The starting design is a 75-residue minibinder that lies across a largely helical face of its target, a tetracycline repressor-like C-terminal domain-containing protein from Actinomycetes.

Target sequence: MATLRRAAELFTHLVWAPAEHERPGLARLRAVCDAWARYLVEERETFPGGCLFATASIEFDARAGAVREEVARLLRVWRVRLAHDVRVAIGEGELAAGTDVEQVVFELNGIFLALNQQLQLFRDERAVERARRACERLLS

Starting binder sequence: DFFEELLSNPERRELARRFFRTFDRELERAERGEFGDDSDDPLEEAFRKAVKDYPKEDVPFLRRIFRYRFFFFRR

Predicted structure:
């Protein structure tokens, strides 16, 4: 619990807080992607396994039910934030009207899970540019 | 310590458990966009809907839980 709370605090401080002041929608989504990539690089040794959202589901889902529930709730809070900005971007015409919100959110999380894995297991910093390109394609 | 207060008070533990079940349902609604375009902050709206039927005297404690867990840098 204390490690999970510290990880959530750091993620919020380094990823969400820097982006929070950007205009909701596409601008904030892009700011989030940039901050998230930077966080994964700069904080790659701060917690075992790196990113909270990559490791929390693996580290804590076999433990007590209360811990698993807290992990799921933190991840859903994050998905709510992302989904909101995707919807705003659609409403502003920054993303196509037919954009599948849940799909975009799923893919964003997938990109950063993959980046975390490449940095943590393979120590491959070239994955940072792959993640940036993937985000650009997804949000174009 | 907020967590120690929670763990040592059975009434507060049960209140928090009940709140989280309600809040989780409102989070699912927020994720699906059910609060509409008028919501500028879907997490705050989910909180407000989750505590709608709670006694007014419990809401400050539940807001502390909400802020402590999800908004570490917002007051």
């Amino acid at each position: 619990m204390a490690t999970l709370r510290r990880a959530a605090e750091l993620f919020t401080h380094l990823v969400w807080a820097p982006a929070e002041h950007e205009r909701p929608g596409l601008a904030r989504l892009r700011a989030v992607c940039d901050a998230w990539a930077r966080y994964l690089v700069e904080e790659r040794e701060t917690f075992p396994g790196g990113c909270l959202f990559a490791t929390a589901s693996i580290e804590f889902d076999a433990r007590a039910g209360a811990v698993r529930e807290e992990v799921a709730r933190l991840l859903r809070v994050w998905r709510v934030r992302l989904a909101h900005d995707v919807r705003v971007a659609i409403g502003e015409g920054e993303l196509a009207a037919g954009t599948d919100v849940e799909q975009v959110v799923f893919e964003l999380n997938g990109i950063f899970l993959a980046l975390n894995q490449q940095l943590q297991l393979f120590r491959d910093e070239r994955a940072v540019e792959r993640a940036r390109r993937a985000c650009e394609r997804l949000l174009s | 310590d907020f967590f120690e207060e929670l763990l040592s008070n059975p009434e507060r533990r049960e209140l928090a458990r009940r709140f989280f079940r309600t809040f989780d349902r409102e989070l699912e609604r927020a994720e699906r966009g059910e609060f509409g375009d008028d919501s500028d902050d879907p997490l705050e709206e989910a909180f407000r809907k989750a505590v709608k039927d709670y006694p007014k005297e419990d809401v400050p404690f539940l807001r502390r839980i909400f802020r402590y867990r999800f908004f570490f840098f917002r007051r």

The binder's second helix runs along the target's R73, R76 and R79, offering D24, E28 and E31 as salt-bridge partners. The binder's L27, A30, P42, L43 and F70 cover a hydrophobic strip formed by the target's L74, V77 and V80, and its aromatic tail reaches the target's A8, E9 and T12. All structures and binding outcomes described here come from computation, and none has been measured. Each candidate adds binder mutations to the running best and is compared with it.

## Candidate 1

With L43V/P60A/F70Y/F72G, predicted binding is improved. In the fourth helix, binder Y70 keeps the phenylalanine's contacts with target R73, L74 and V77 and adds a hydrogen bond to target E70, which its hydroxyl makes possible. Binder V43 still meets target V77, V80 and R81. The tail's G72 gives up the old ring's packing, and A60 lies off the interface. The pose also shifts, so the new hydrogen bond is only one possible cause. All four mutations are carried forward.

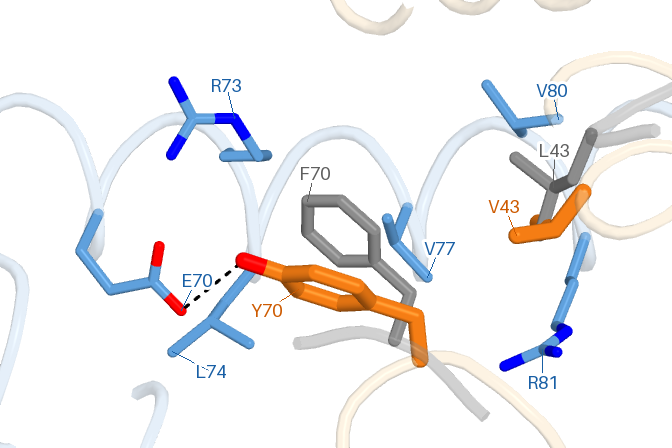
F70Y and L43V near target E70, R73, L74, V77, V80 and R81, with old side chains gray, new ones orange and target residues blue. Throughout, dashed lines are the polar contacts of just the one model drawn; the text counts only contacts that most of the models share.

## Candidate 2

F20L/G36N makes the modelled interaction weaker. Binder F20, in the second helix, rests against target R73, but the smaller leucine makes no lasting contact here, and neighboring F23 loses that arginine too. In the binder's loop, N36 loses glycine's marginal contact with target H84. Either mutation could be responsible, and neither is kept.

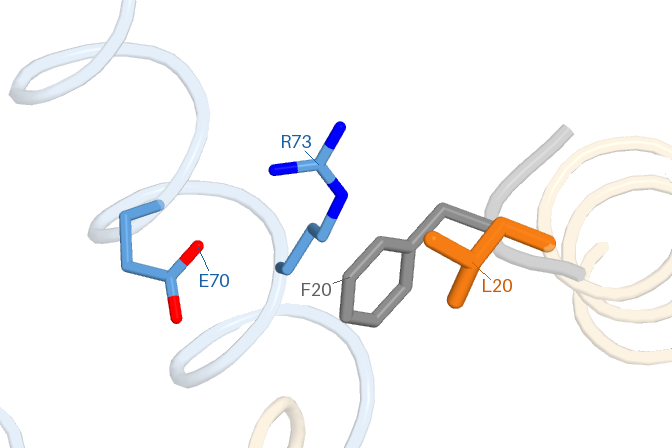
F20L beside target E70 and R73.

## Candidate 3

Predicted binding is sharply reduced by F2W/A30W/R32Y/P42H. No reliable pose emerges, so the new contacts are unknown. In the running best, binder A30 and P42 both sit against target V80, with P42 also meeting target H84. Larger rings may not fit there, although the mutations at binder positions 2 and 32 could contribute. The candidate is discarded.

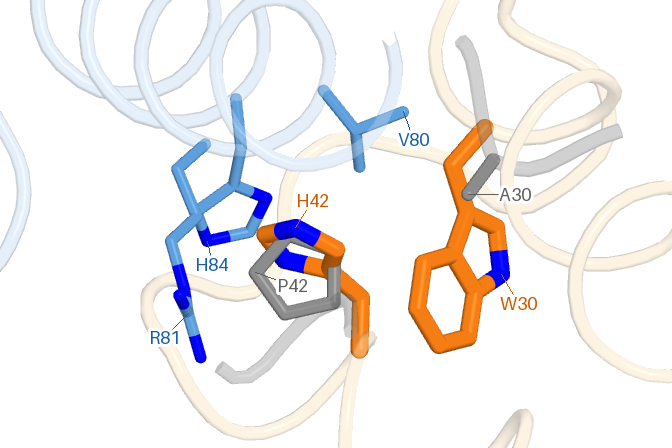
P42H and A30W laid onto the earlier design's pose, near target V80, R81 and H84.

## Candidate 4

The modelled interaction gets weaker with F23V/A30G/E31D/Y68F. Three mutations shorten side chains on the second helix: V23 loses target R73, G30 only grazes target V80, and D31 keeps the salt bridge to target R79 but not to R76. Binder F68 now lies against target R5. The pose shifts and binder D24 loses its salt bridge with target R73, suggesting that the trimmed helix sits less well. Nothing is carried forward.

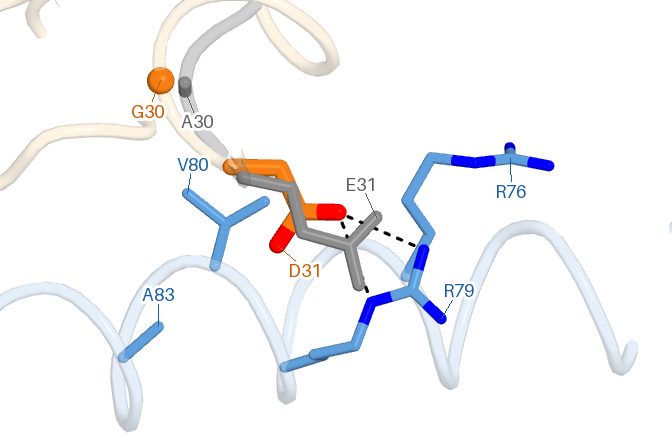
E31D and A30G with target R76, R79, V80 and A83.

## Candidate 5

D37K/R74Y leaves predicted binding essentially unchanged. In the binder's loop, K37 extends the aspartate's contact with target V88 to R87 and G91. In its tail, Y74 gives up the arginine's contacts with target E20 and only brushes H21. These effects may cancel or may each be small. The running best stands.

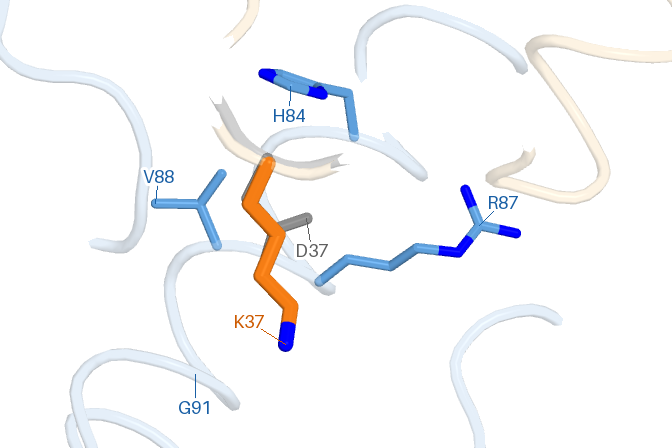
D37K near target H84, R87, V88 and G91.

## Candidate 6

R12K/D40P makes the modelled interaction stronger. The contacts do not explain why: binder position 12 stays clear of the target, and binder P40 makes the same backbone hydrogen bond to target R28 as the aspartate. Proline restricts backbone motion and might steady the loop before the third helix, but its effect is not isolated. Both mutations join the running best.

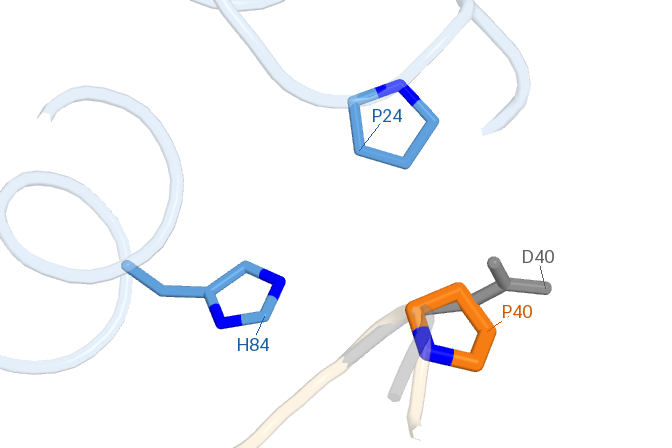
D40P with target P24 and H84.

## Candidate 7

With F20L/F71E, predicted binding is greatly reduced. This time binder L20 keeps its contact with target R73. Binder position 71, in the fourth helix, hardly meets the target as either residue, yet binder D41 loses its packing on target W16 and its salt bridge to R81. Replacing a hydrophobic ring with a charge may disturb how the binder's own parts fit together. Both mutations are dropped.

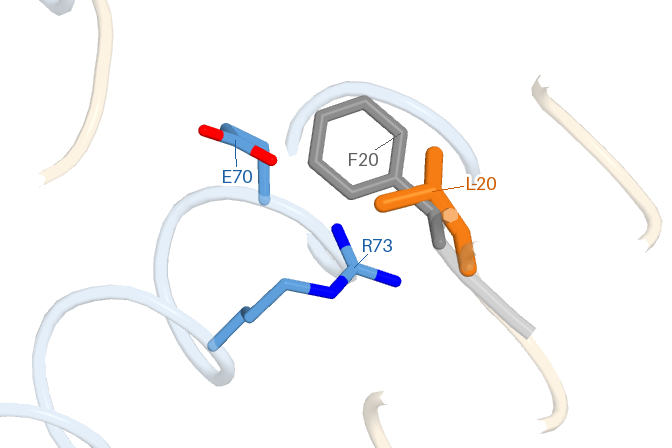
F20L next to target E70 and R73.

## Candidate 8

Predicted binding is about the same with F20L/S39I. Binder L20 again rests on target R73, while the loop residue I39 retains serine's backbone hydrogen bond to target H84 and adds packing against it. Leucine therefore seems tolerable at position 20, which points to F71E as the likelier cause of the previous loss. The running best is retained.

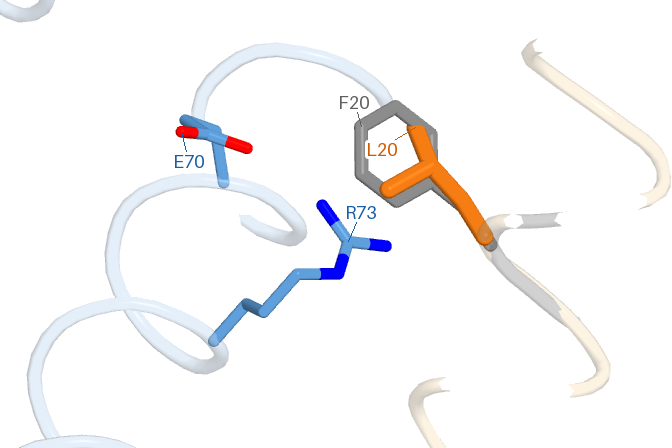
F20L and the nearby target residues E70 and R73.

## Candidate 9

R69T/F73S produces no appreciable change in predicted binding. Binder R69, in the fourth helix, forms a salt bridge with target E70 and lies against L74 and R5, whereas threonine keeps only the backbone hydrogen bond to target T12. Binder S73 loses the ring's contacts with target E9 and H13. These contacts may be dispensable, or relief of repulsion between binder R69 and target R5 may offset their loss. Neither mutation is adopted.

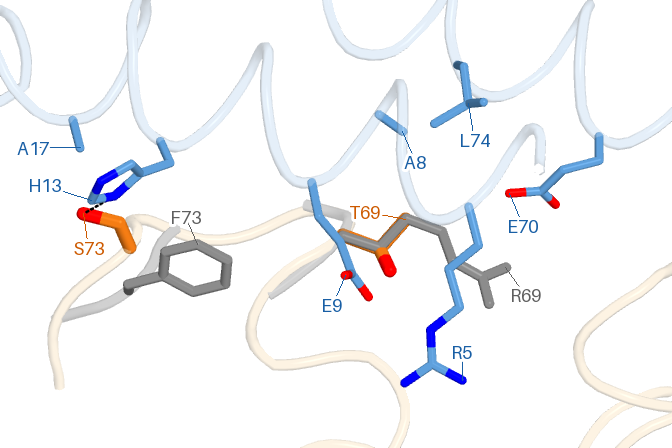
R69T and F73S among target R5, A8, E9, H13, A17, E70 and L74.

## Candidate 10

E31I/R69T reduces predicted binding. Binder I31 lies against target R76, R79, V80 and E102, but cannot form the glutamate's salt bridges with the arginines. Binder T69 barely reaches target E70 and L74. Because R69T was tolerated in candidate 9, the missing charge at position 31 is the likelier cause. The pair is set aside.

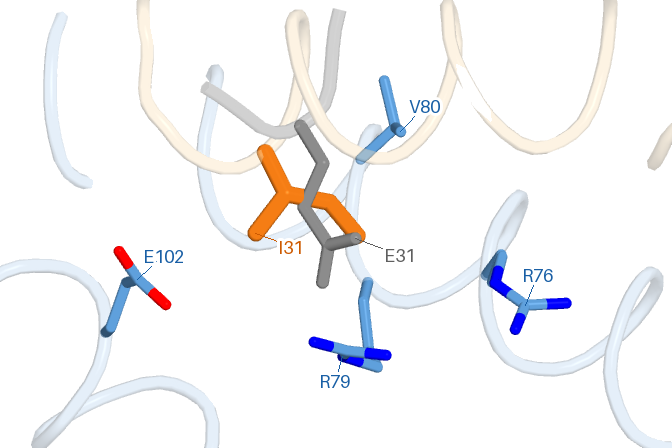
E31I facing target R76, R79, V80 and E102.

## Candidate 11

The modelled interaction gets much weaker with E31S/Y70L. Binder S31 retains only the backbone hydrogen bond to target R87, losing the salt bridges and packing. Binder L70 still meets target V77, but loses L74 and the hydrogen bonds to E70 and R81; a new backbone bond to target T12 evidently does not compensate. Both sites lose polar and hydrophobic contacts, so either may drive the decline. The running best stays in place.

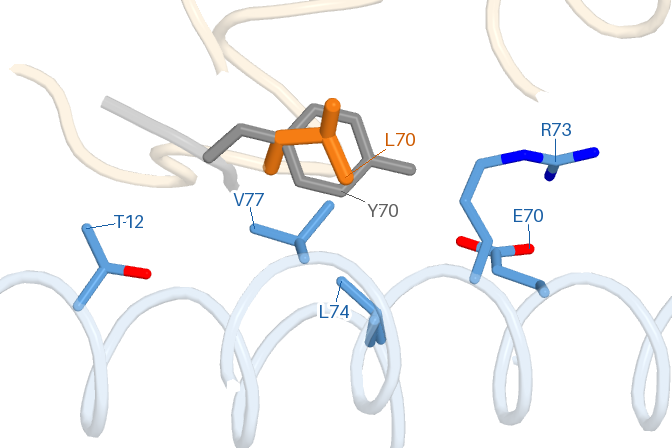
Y70L with target T12, E70, R73, L74 and V77.

## Candidate 12

With E28L/D41E/R69M/Y70L, predicted binding is reduced. Binder L28 scarcely reaches target R76, and E41 loses the aspartate's contacts with target W16 and R81 despite having the same charge. Binder M69 settles against target R73, and neither it nor L70 can preserve the former polar bonds to target E70. The cost cannot be assigned to one mutation, and none is kept.

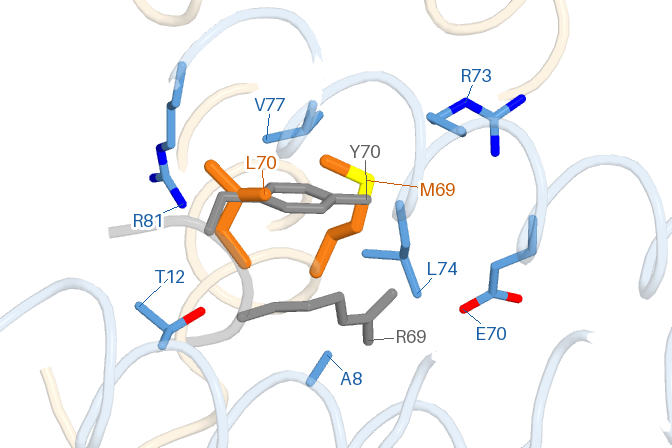
Y70L and R69M near target A8, T12, E70, R73, L74, V77 and R81.

## Candidate 13

F20L/Y68R improves predicted binding. The contacts look the same as before: binder L20 rests on target R73, and binder R68, in the fourth helix, on target E9. A positive side chain should suit that acidic neighbor, although no salt bridge is seen. Since earlier candidates containing F20L brought no gain, Y68R is the more plausible source. Both mutations are carried forward.

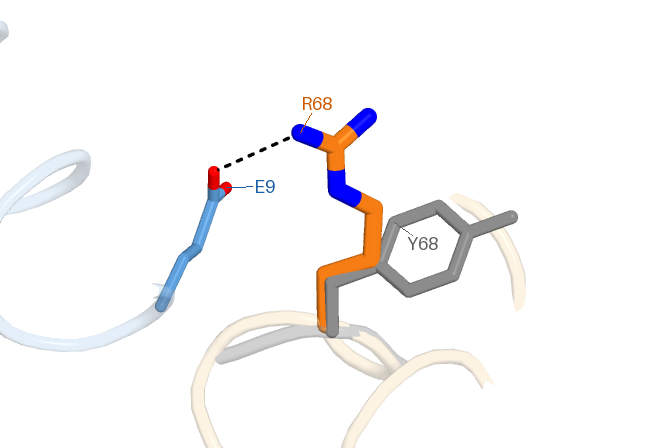
Y68R beside target E9.

## Candidate 14

R68E/R69Y/F71M/F73L makes the modelled interaction weaker. Binder E68 puts a negative charge next to target E9, consistent with a preference for the opposite charge there. Binder Y69 replaces the salt bridge to target E70 with a hydrogen bond, M71 remains marginal, and L73 loses target H13. Repulsion is a reasonable but unisolated explanation, and the candidate is not retained.

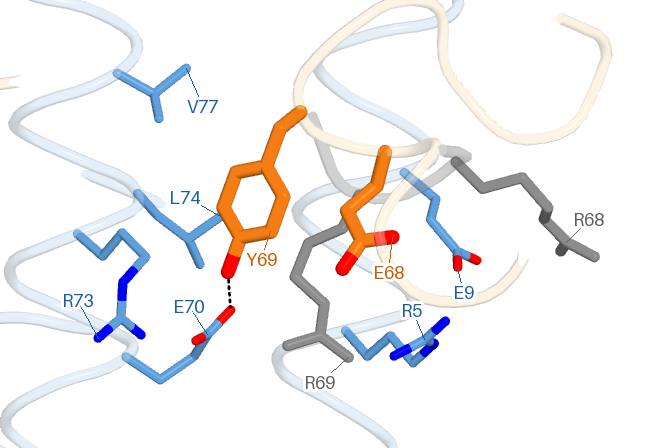
R69Y and R68E near target R5, E9, E70, R73, L74 and V77, with the old binder laid onto the new pose.

## Candidate 15

Predicted binding is strongly reduced with D1W/D24W/E31I/F73Y. The binder's D1, D24 and E31 pair with target R5, R73 and R76/R79, respectively, and all these salt bridges disappear. The hydrophobic replacements do lie against the target, and binder Y73 adds a hydrogen bond to the backbone of target E9. Such contacts appear to be a poor substitute for charge pairing on this arginine-rich face. All four mutations are dropped.

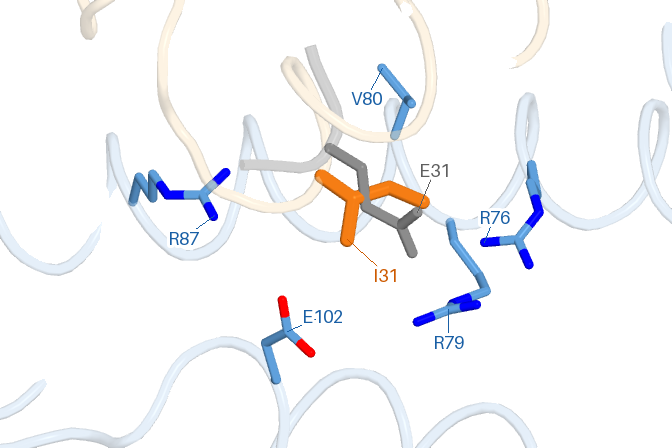
E31I among target R76, R79, V80, R87 and E102.

## Candidate 16

Under D1E/F3M, predicted binding is effectively unchanged. Binder E1 preserves the salt bridge to target R5, while M3, in the first helix, touches that arginine only lightly compared with the phenylalanine. The binder's N-terminus seems to tolerate these modest changes. The running best stays as it is.

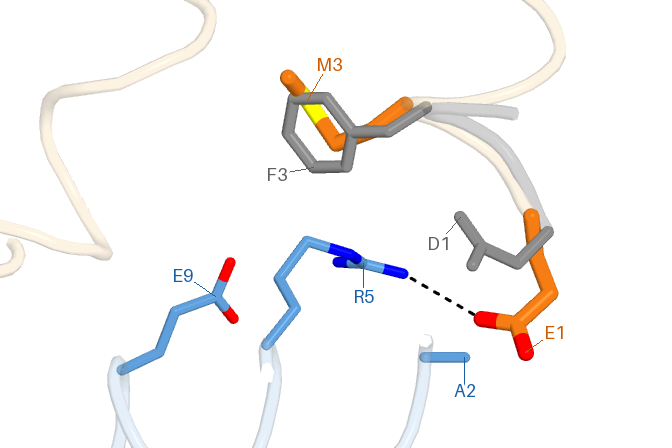
D1E and F3M near target A2, R5 and E9.

## Candidate 17

The modelled interaction gets weaker with L20P/R74F. Binder P20 loses most of leucine's contact with target R73, and binder F74 loses the tail's already faint contact with target E20 and H21. Proline lacks the backbone NH needed for helical hydrogen bonding, so it may distort the second helix. Neither mutation is kept.

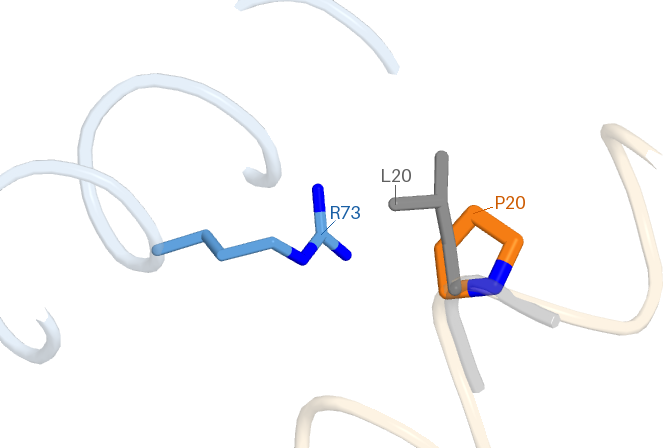
L20P beside target R73.

## Candidate 18

F3W/E31R greatly reduces predicted binding. Binder R31 finds a salt bridge with target E102 but loses those with R76 and R79, which now share its charge. Binder W3 leaves target R5, the pose shifts, and binder E28 loses target R76. Charge reversal is the likely problem, although F3W may contribute. The candidate is set aside.

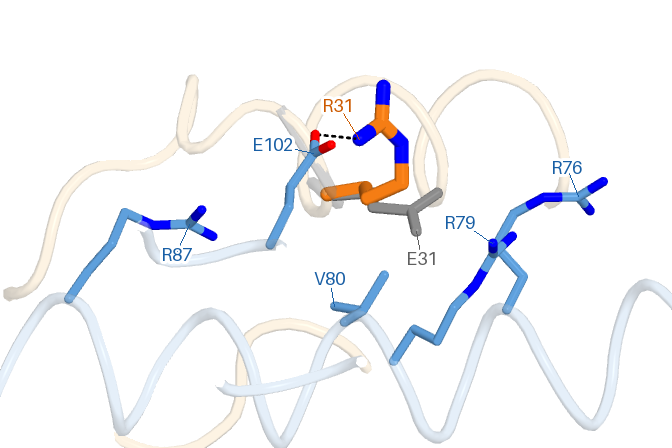
E31R with target R76, R79, V80, R87 and E102.

## The resulting design

Candidate 13 is the overall best, carrying R12K/F20L/D40P/L43V/P60A/Y68R/F70Y/F72G. Its interface is modelled with confidence, and its predicted binding is greatly improved over the start.

Final binder sequence: DFFEELLSNPEKRELARRFLRTFDRELERAERGEFGDDSPDPVEEAFRKAVKDYPKEDVAFLRRIFRRRYFGFRR

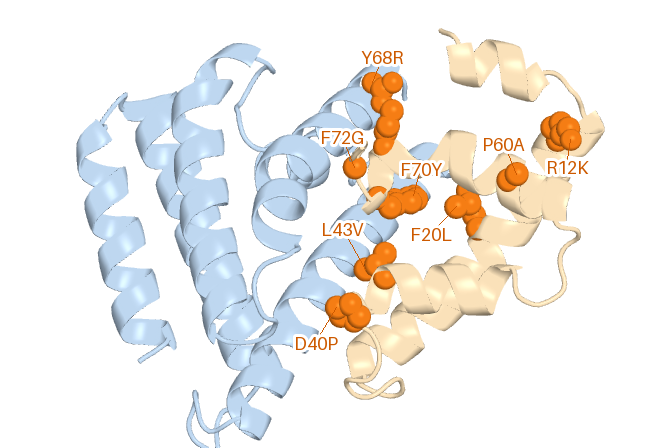
The final complex, with the target pale blue, the binder pale orange and side chains that differ from the start shown as orange spheres.

## What this target wants from a binder

The predictions favor acidic side chains facing the target's arginines: binder D24 at R73 and, most consistently, E31 at R76 and R79. Every candidate that replaces E31, even with aspartate, has reduced predicted binding, though each also carries other mutations. Binder D1 and D41 make further charge pairs with target R5 and R81.

Over the target's L74, V77 and V80, the favored arrangement is compact hydrophobic packing from binder L27, A30, P42 and V43, together with Y70, which also hydrogen-bonds to target E70. Binder F23 and leucine or phenylalanine at position 20 cover target R73. Arginine at binder position 68 appears to suit target E9, and proline at 40 may suit the loop.

The predictions argue against bulky rings at binder positions 30 and 42, leucine at 70, glutamate at 68 or 71, and proline within the second helix, all inferred from combined mutations. Above all, they disfavor trading the binder's acidic partners for hydrophobic or positive side chains along the target's arginines.